A nanobody against a response regulator from Hyellaceae

A tryptophan on a helix, flanked by a phenylalanine, isoleucines and a lysine, marks the site on this target, a two-component system response regulator from Hyellaceae. The sequence shown may be a single domain of the protein.

Target: MKNLLIVEDSFIDLNNFIPLFLRKGFNVLITRSGAEALRIIENSPPDIILLDVILPDISGFNVCQRLKQKAATKNIPVVICSIRKSEIEQFWGLKIGANAYLTKPVGQENLVNTIDRLVA

Starting nanobody: QVQLVESGGGSVQAGGSLRLSCAASGYTSGLSAMGWFRQAPGKEREGVAALDLDTGKTYYADSVKGRFTVSLDNAKNTVYLQMNSLKPEDTALYYCAAIQIWGGGGGGPSINFYWGQGTQVTVSA

Modelled complex:
């Protein structure tokens, strides 16, 4: 069973994501804060991270950057999923090491296929 | 380690132009992206323009498209930002940023991020 950490502040998106990934057989962990996400990841590294850019405390870009700069966490796949869809934000997200960047609204099939490909 | 040095900031009236430079020095092998961010007082740092050094593609914030152009001097690892038709809303501290990707042995590639110290651009009405 693979561990998926969802870092997401939106209750609407959490309500969509959680049942979807539970049906796919993931063990789903949730946090709504970037700082808490970093603490969780350091203590119990997940197999994959679904990460929103817009978080109440620090940007999801900062979370991704910090994970990809540390040897202990740099190989954990990070999927950014965010309403921020400008081409420059997508470019920087991928260049800081995110393994995929999906823009909201995201189709369930696209989201699942992306996660399955990266966790394999 | 890479060092980034910005230059070319200054004060200009609305409608004017400035050209910023960012020179990368040190261990510059593996530079994969260079670009520009800006931060106005009381606002978060935002991406302005970027150049993918692997493909040559350029990317711009919507607020600067058509007015700003990012370019590269390959021989000098120097990225330029030509800023035309400047507006008071462009007033900010402008930072150069770079991403370096290198390695690929048993531990996989390393990704390093670098920021310059910033150069001030002030656009008066």

All structures and binding effects described here were computed, and none is an experimental result. Numbering runs sequentially along each chain and follows no antibody scheme.

In the starting model, the nanobody's CDR1, CDR2, CDR3 and framework Phe37 together covered the target's Ile88, Phe91, Trp92 and Ile96, while its Asp52 and Asp54 formed salt bridges with the target's Lys95. Each trial mutated the parent, meaning the best design up to that point.

Trial 1. I99M replaced a CDR3 isoleucine that lay against the target's Trp92, Lys95 and Ile96. The variant was a poorer predicted binder. Methionine reached the same residues, but the backbone of the binder's Ser32 lost its hydrogen bond to Lys95. The longer side chain may have disturbed the neighboring loop.

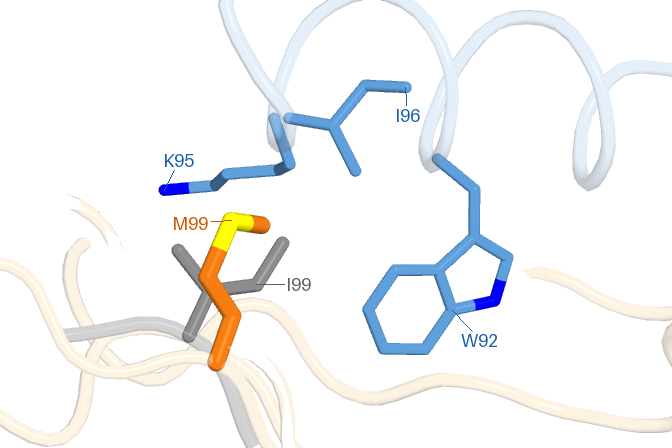
I99M beside the target's Trp92, Lys95 and Ile96, with the old side chain in gray, the new one in orange and target residues in blue. In every panel, a dashed line is a polar contact in that particular model; the text goes by what most predictions agree on, which may be fewer bonds.

Trial 2. A33E put glutamate in CDR1, where alanine had nestled against the target's Phe91, Trp92 and Lys95. The predicted loss was large, and no reliable complex emerged. Despite the nearby lysine, a long, charged side chain probably could not fit against the aromatic rings.

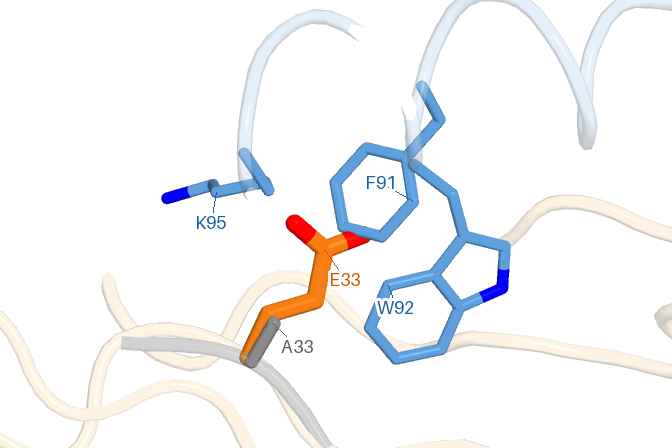
A33E overlaid on the parent's pose, with the target's Phe91, Trp92 and Lys95.

Trial 3. D52K, I99W and S110T came together. Asp52 in CDR2 had touched the target's Phe91 and paired with Lys95; in CDR3, Ile99 had met Trp92, Lys95 and Ile96, and Ser110 had grazed Lys74. By the model, this variant was far less likely to bind, and its placement was uncertain. Charge repulsion at 52 and crowding at 99 were both plausible, but could not be separated.

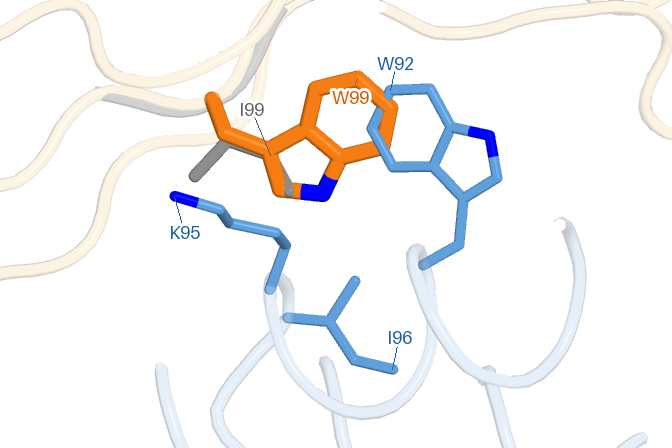
I99W overlaid on the parent's pose, with the target's Trp92, Lys95 and Ile96.

Trial 4. I99V shortened the isoleucine facing the target's Trp92, Lys95 and Ile96 by one carbon. This brought a predicted gain and became the parent. Valine kept Trp92 and Lys95 while losing contact with Ile96. Together with the methionine result, this suggested that a compact side chain sat more comfortably here.

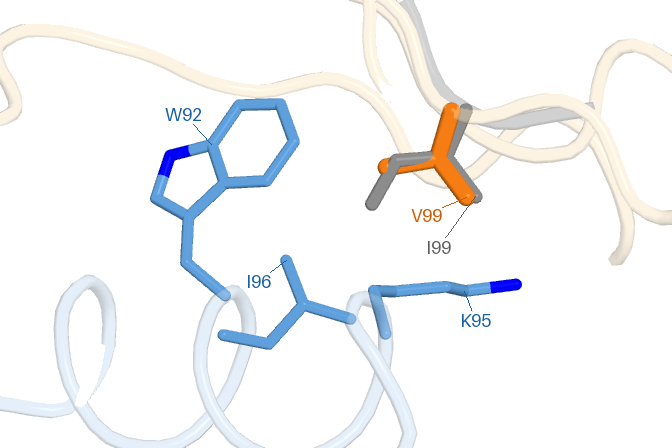
I99V with the target's Trp92, Lys95 and Ile96.

Trial 5. G35H, D52T and P109R altered all three CDRs. Gly35 had only brushed the target's Trp92, and Pro109 its Lys74, while Asp52 had contacted Phe91 and bridged to Lys95. A large predicted loss followed, with no dependable binding geometry. Removing the salt bridge or crowding Trp92 could have been responsible, as could placing arginine near a lysine.

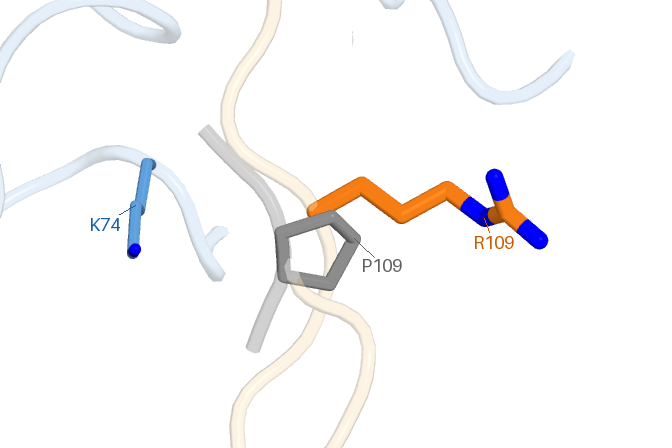
P109R overlaid on the parent's pose, with the target's Lys74.

Trial 6. S110I replaced a CDR3 serine that, in the current parent, hydrogen-bonded to the target's Lys74. The model rated the variant less likely to bind. Isoleucine has no hydroxyl and made only glancing contact with Lys74, so it apparently gave up a polar interaction without gaining useful packing in this setting.

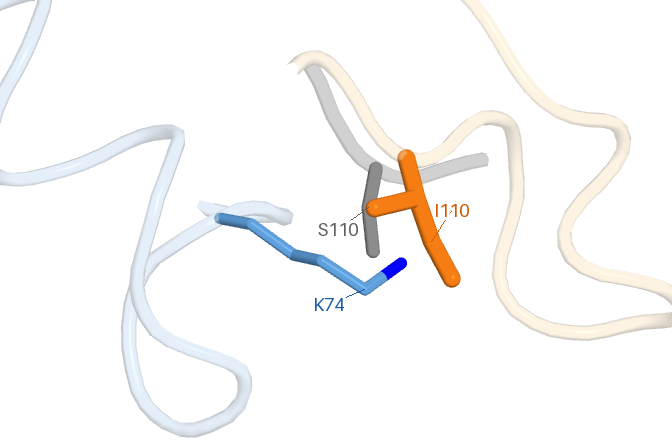
S110I with the target's Lys74.

Trial 7. A33S in CDR1 was combined with A50D and Y59W in CDR2. All three original residues had touched the target's Phe91; Ala33 also met Trp92 and Lys95, Ala50 met Ile88 and Trp92, and Tyr59 met Glu87 and Ile88. The result was a much poorer predicted binder that the model could not place convincingly. Burying aspartate against hydrophobic residues was a likely cost, though it was not tested alone.

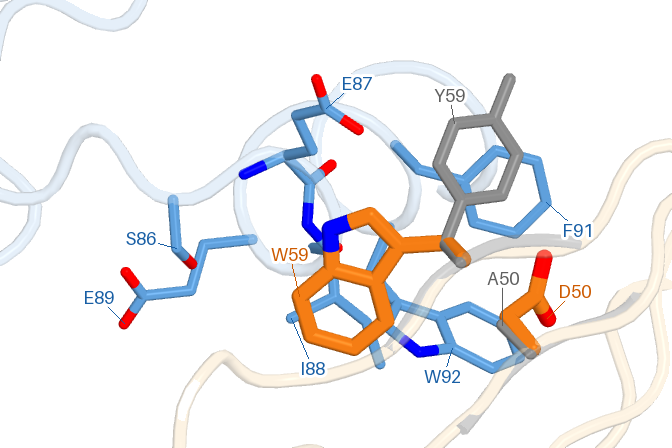
A50D and Y59W overlaid on the parent's pose, with target residues including Glu87, Ile88, Phe91 and Trp92.

Trial 8. P109Q exchanged a CDR3 proline that scarcely reached the target's Lys74. It produced a predicted loss. Glutamine was just as peripheral, so the contacts offered no explanation; proline may have helped by restraining this glycine-rich loop.

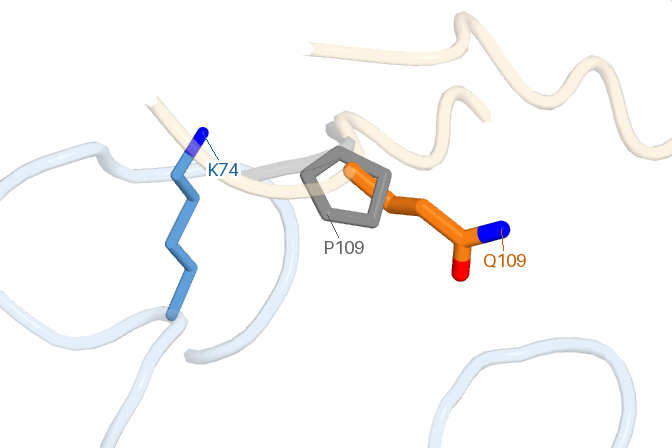
P109Q with the target's Lys74.

Trial 9. F113T removed a CDR3 ring that rested on the target's Gln65, Trp92 and Ile96. The variant was more likely to bind, by the model, and was carried forward. Threonine retained Gln65, and its backbone hydrogen-bonded to Gln69. The binder's Ala97 came into contact with Trp92 as Ala33 lost it. The smaller residue perhaps let CDR3 settle more favorably.

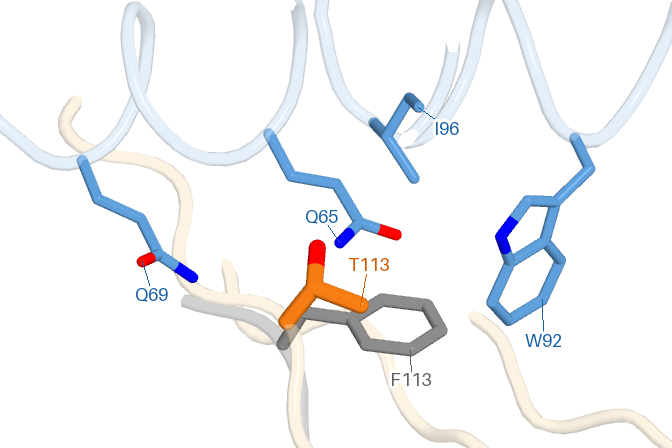
F113T with the target's Gln65, Gln69, Trp92 and Ile96.

Trial 10. I101R, S110I and N112T all fell in CDR3. Ile101 had no consistent target contact, Ser110 hydrogen-bonded to the target's Lys74, and Asn112 skimmed Gln69. The combination was a better predicted binder and became the parent. Ile110 now lay against Gln69 and Lys74, Thr112 stayed marginal, and Arg101 sat near the like-charged Lys95. The binder's Val99 regained Ile96, and the backbones of Gly106 and Ile111 bonded to Lys74 and the Lys68 backbone, respectively. Hydrogen bonds were lost from the Ser32 side chain to Lys95, Gly107 to Asn75, and Thr113 to Gln69. A rearranged loop may explain the gain, but no single mutation could be credited, and S110I alone had hurt an earlier parent.

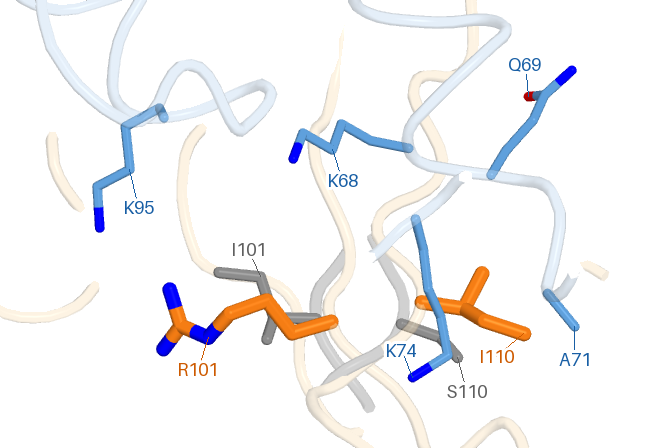
S110I and I101R with target residues including Lys68, Gln69, Lys74 and Lys95.

Trial 11. G108R added a long, positive side chain to a CDR3 glycine whose backbone hydrogen-bonded to the target's Lys74. Predicted binding was essentially unchanged, and the parent was kept. The bond persisted, as might be expected of an interaction that needs no side chain.

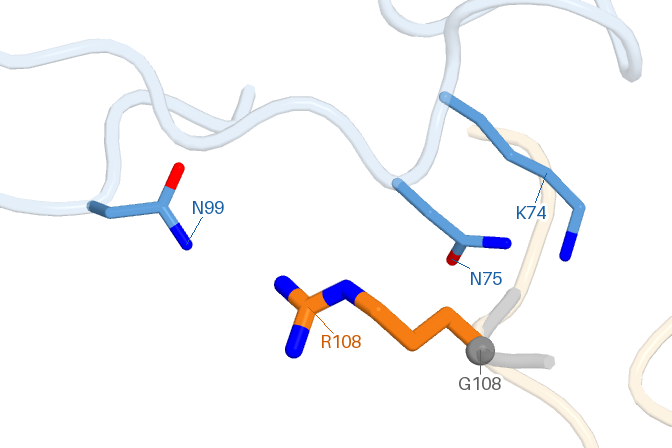
G108R with the target's Lys74, Asn75 and Asn99.

Trial 12. V99Q, G108D and I110K changed CDR3 again. Val99 had contacted the target's Trp92 and Ile96, Gly108 had bonded to Lys74, and Ile110 had leaned on Gln69 and Lys74. The model made this variant far less likely to bind. Gln99 touched Trp92 and Lys95 and bonded to the Trp92 backbone, Asp108 formed a salt bridge with Lys74, and Lys110 kept only Gln69. However, the binder's Ser32 and Ala33 lost Lys95, and Ala50 lost Ile88. The new polar contacts seemingly could not offset a disturbed central interface.

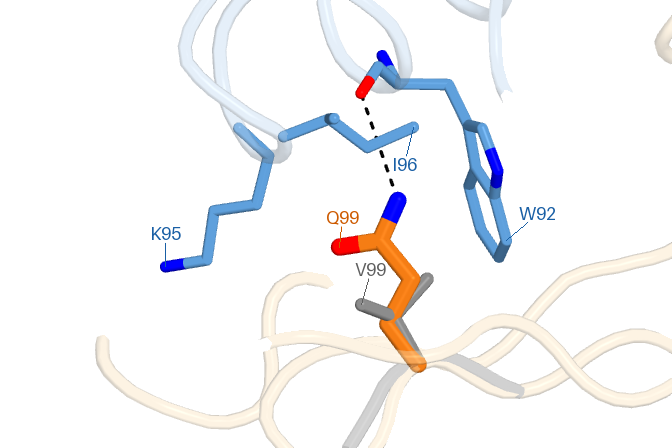
V99Q with the target's Trp92, Lys95 and Ile96, the parent overlaid on the variant's pose.

Trial 13. L51F enlarged a CDR2 leucine that made only slight contact with the target's Phe91. The variant was about as likely to bind, by the model, and was not adopted. Phenylalanine found no lasting target contact, suggesting that this side chain contributed little directly.

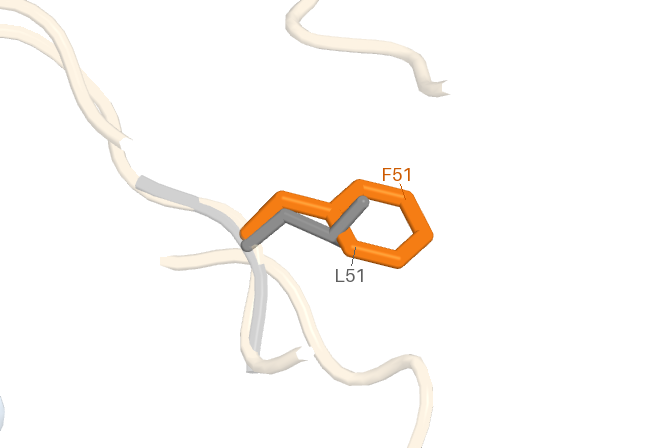
L51F, with no target residue close enough to be drawn.

Trial 14. S32Y replaced a CDR1 serine whose backbone hydrogen-bonded to the target's Lys95. There was no clear predicted gain or loss, so the parent stayed. Tyrosine lay along Lys95 and bonded to its backbone, but Lys95 lost both its salt bridge with the binder's Asp54 and its closeness to Arg101. These effects may have cancelled.

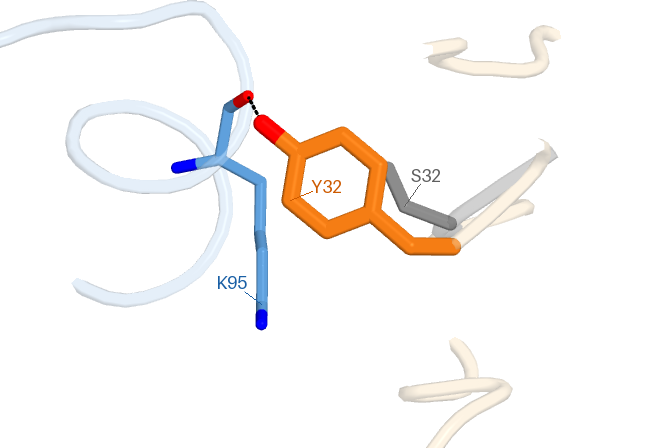
S32Y with the target's Lys95.

Trial 15. D52L and Y59H in CDR2 accompanied R101Y in CDR3. Asp52 had met the target's Phe91 and Lys95, Tyr59 had covered Glu87, Ile88 and Phe91, and Arg101 had stood near Lys95. The predicted loss was large, leaving no trustworthy complex. Every variant lacking Asp52 had now fared this way, which pointed to its salt bridge, although other mutations were always present.

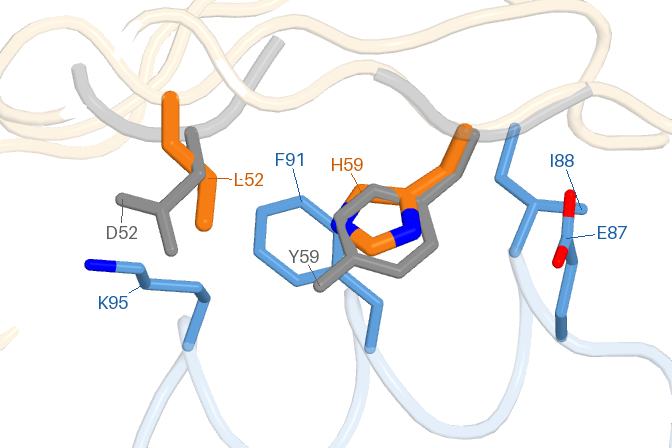
Y59H and D52L overlaid on the parent's pose, with the target's Glu87, Ile88, Phe91 and Lys95.

Trial 16. L51G in CDR2 joined G107L and T112N in CDR3. The original residues only brushed the target: Leu51 at Phe91, Gly107 at Lys74 and Asn75, and Thr112 at Gln69. This was a poorer predicted binder. Positions 51 and 112 remained marginal, and the Leu107 backbone bonded to Lys74 and Asn75, but Gly106 lost its bond to Lys74 and Ile111 its backbone pairing with Gln69. A shift in the loop may have cost more than it gained.

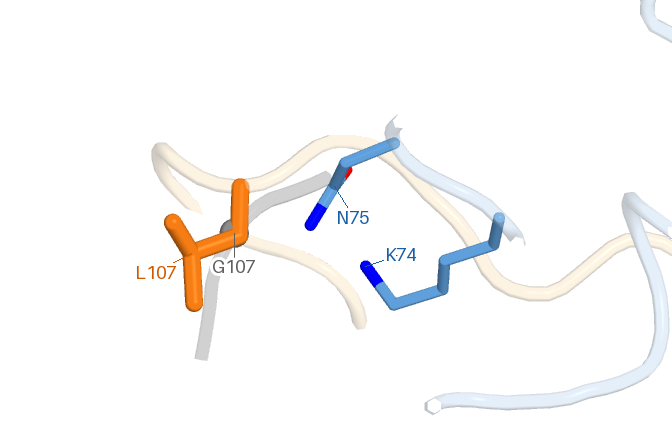
G107L with the target's Lys74 and Asn75.

The best design came from trial 10 and carried I99V, I101R, S110I, N112T and F113T, all in CDR3. It was a far better predicted binder than the start, with a confidently modelled interface.

Final nanobody: QVQLVESGGGSVQAGGSLRLSCAASGYTSGLSAMGWFRQAPGKEREGVAALDLDTGKTYYADSVKGRFTVSLDNAKNTVYLQMNSLKPEDTALYYCAAVQRWGGGGGGPIITTYWGQGTQVTVSA

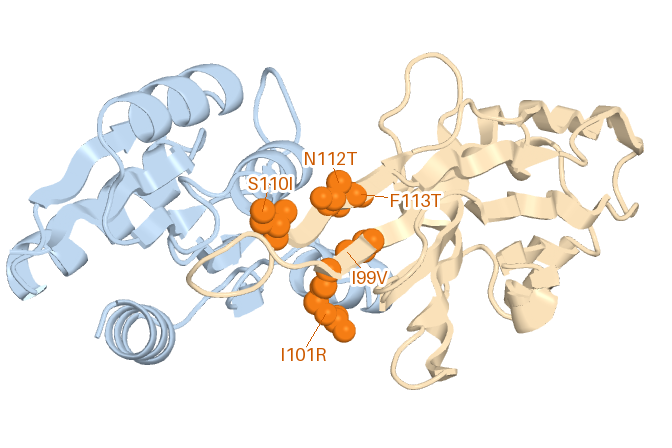
The final complex, with the target in pale blue, the binder in pale orange and side chains that differ from the start as orange spheres.

The predictions favor covering the target's Ile88, Phe91, Trp92 and Ile96 with compact nonpolar residues, namely the binder's Ala33, Ala50, Ala97 and Val99, flanked by Phe37, Tyr59 and Ile111. Valine did better than isoleucine or methionine at 99, and threonine better than phenylalanine at 113.

Around that patch, the favored design pairs the binder's Asp52 and Asp54 with the target's Lys95. Its framework Glu44 and Lys65 also bridge to the target's Arg84 and Glu87, though neither was varied. CDR3 holds the target's Lys68, Gln69 and Lys74 largely through backbone hydrogen bonds, with proline preferred over glutamine at 109 and the value of Ile110 apparently depending on its neighbors.

The predictions argue against glutamate at 33 and a longer side chain at 99 and, less directly, against charge at 50 or removing Asp52. Added bulk at 32, 51 or 108 was tolerated but brought no predicted benefit.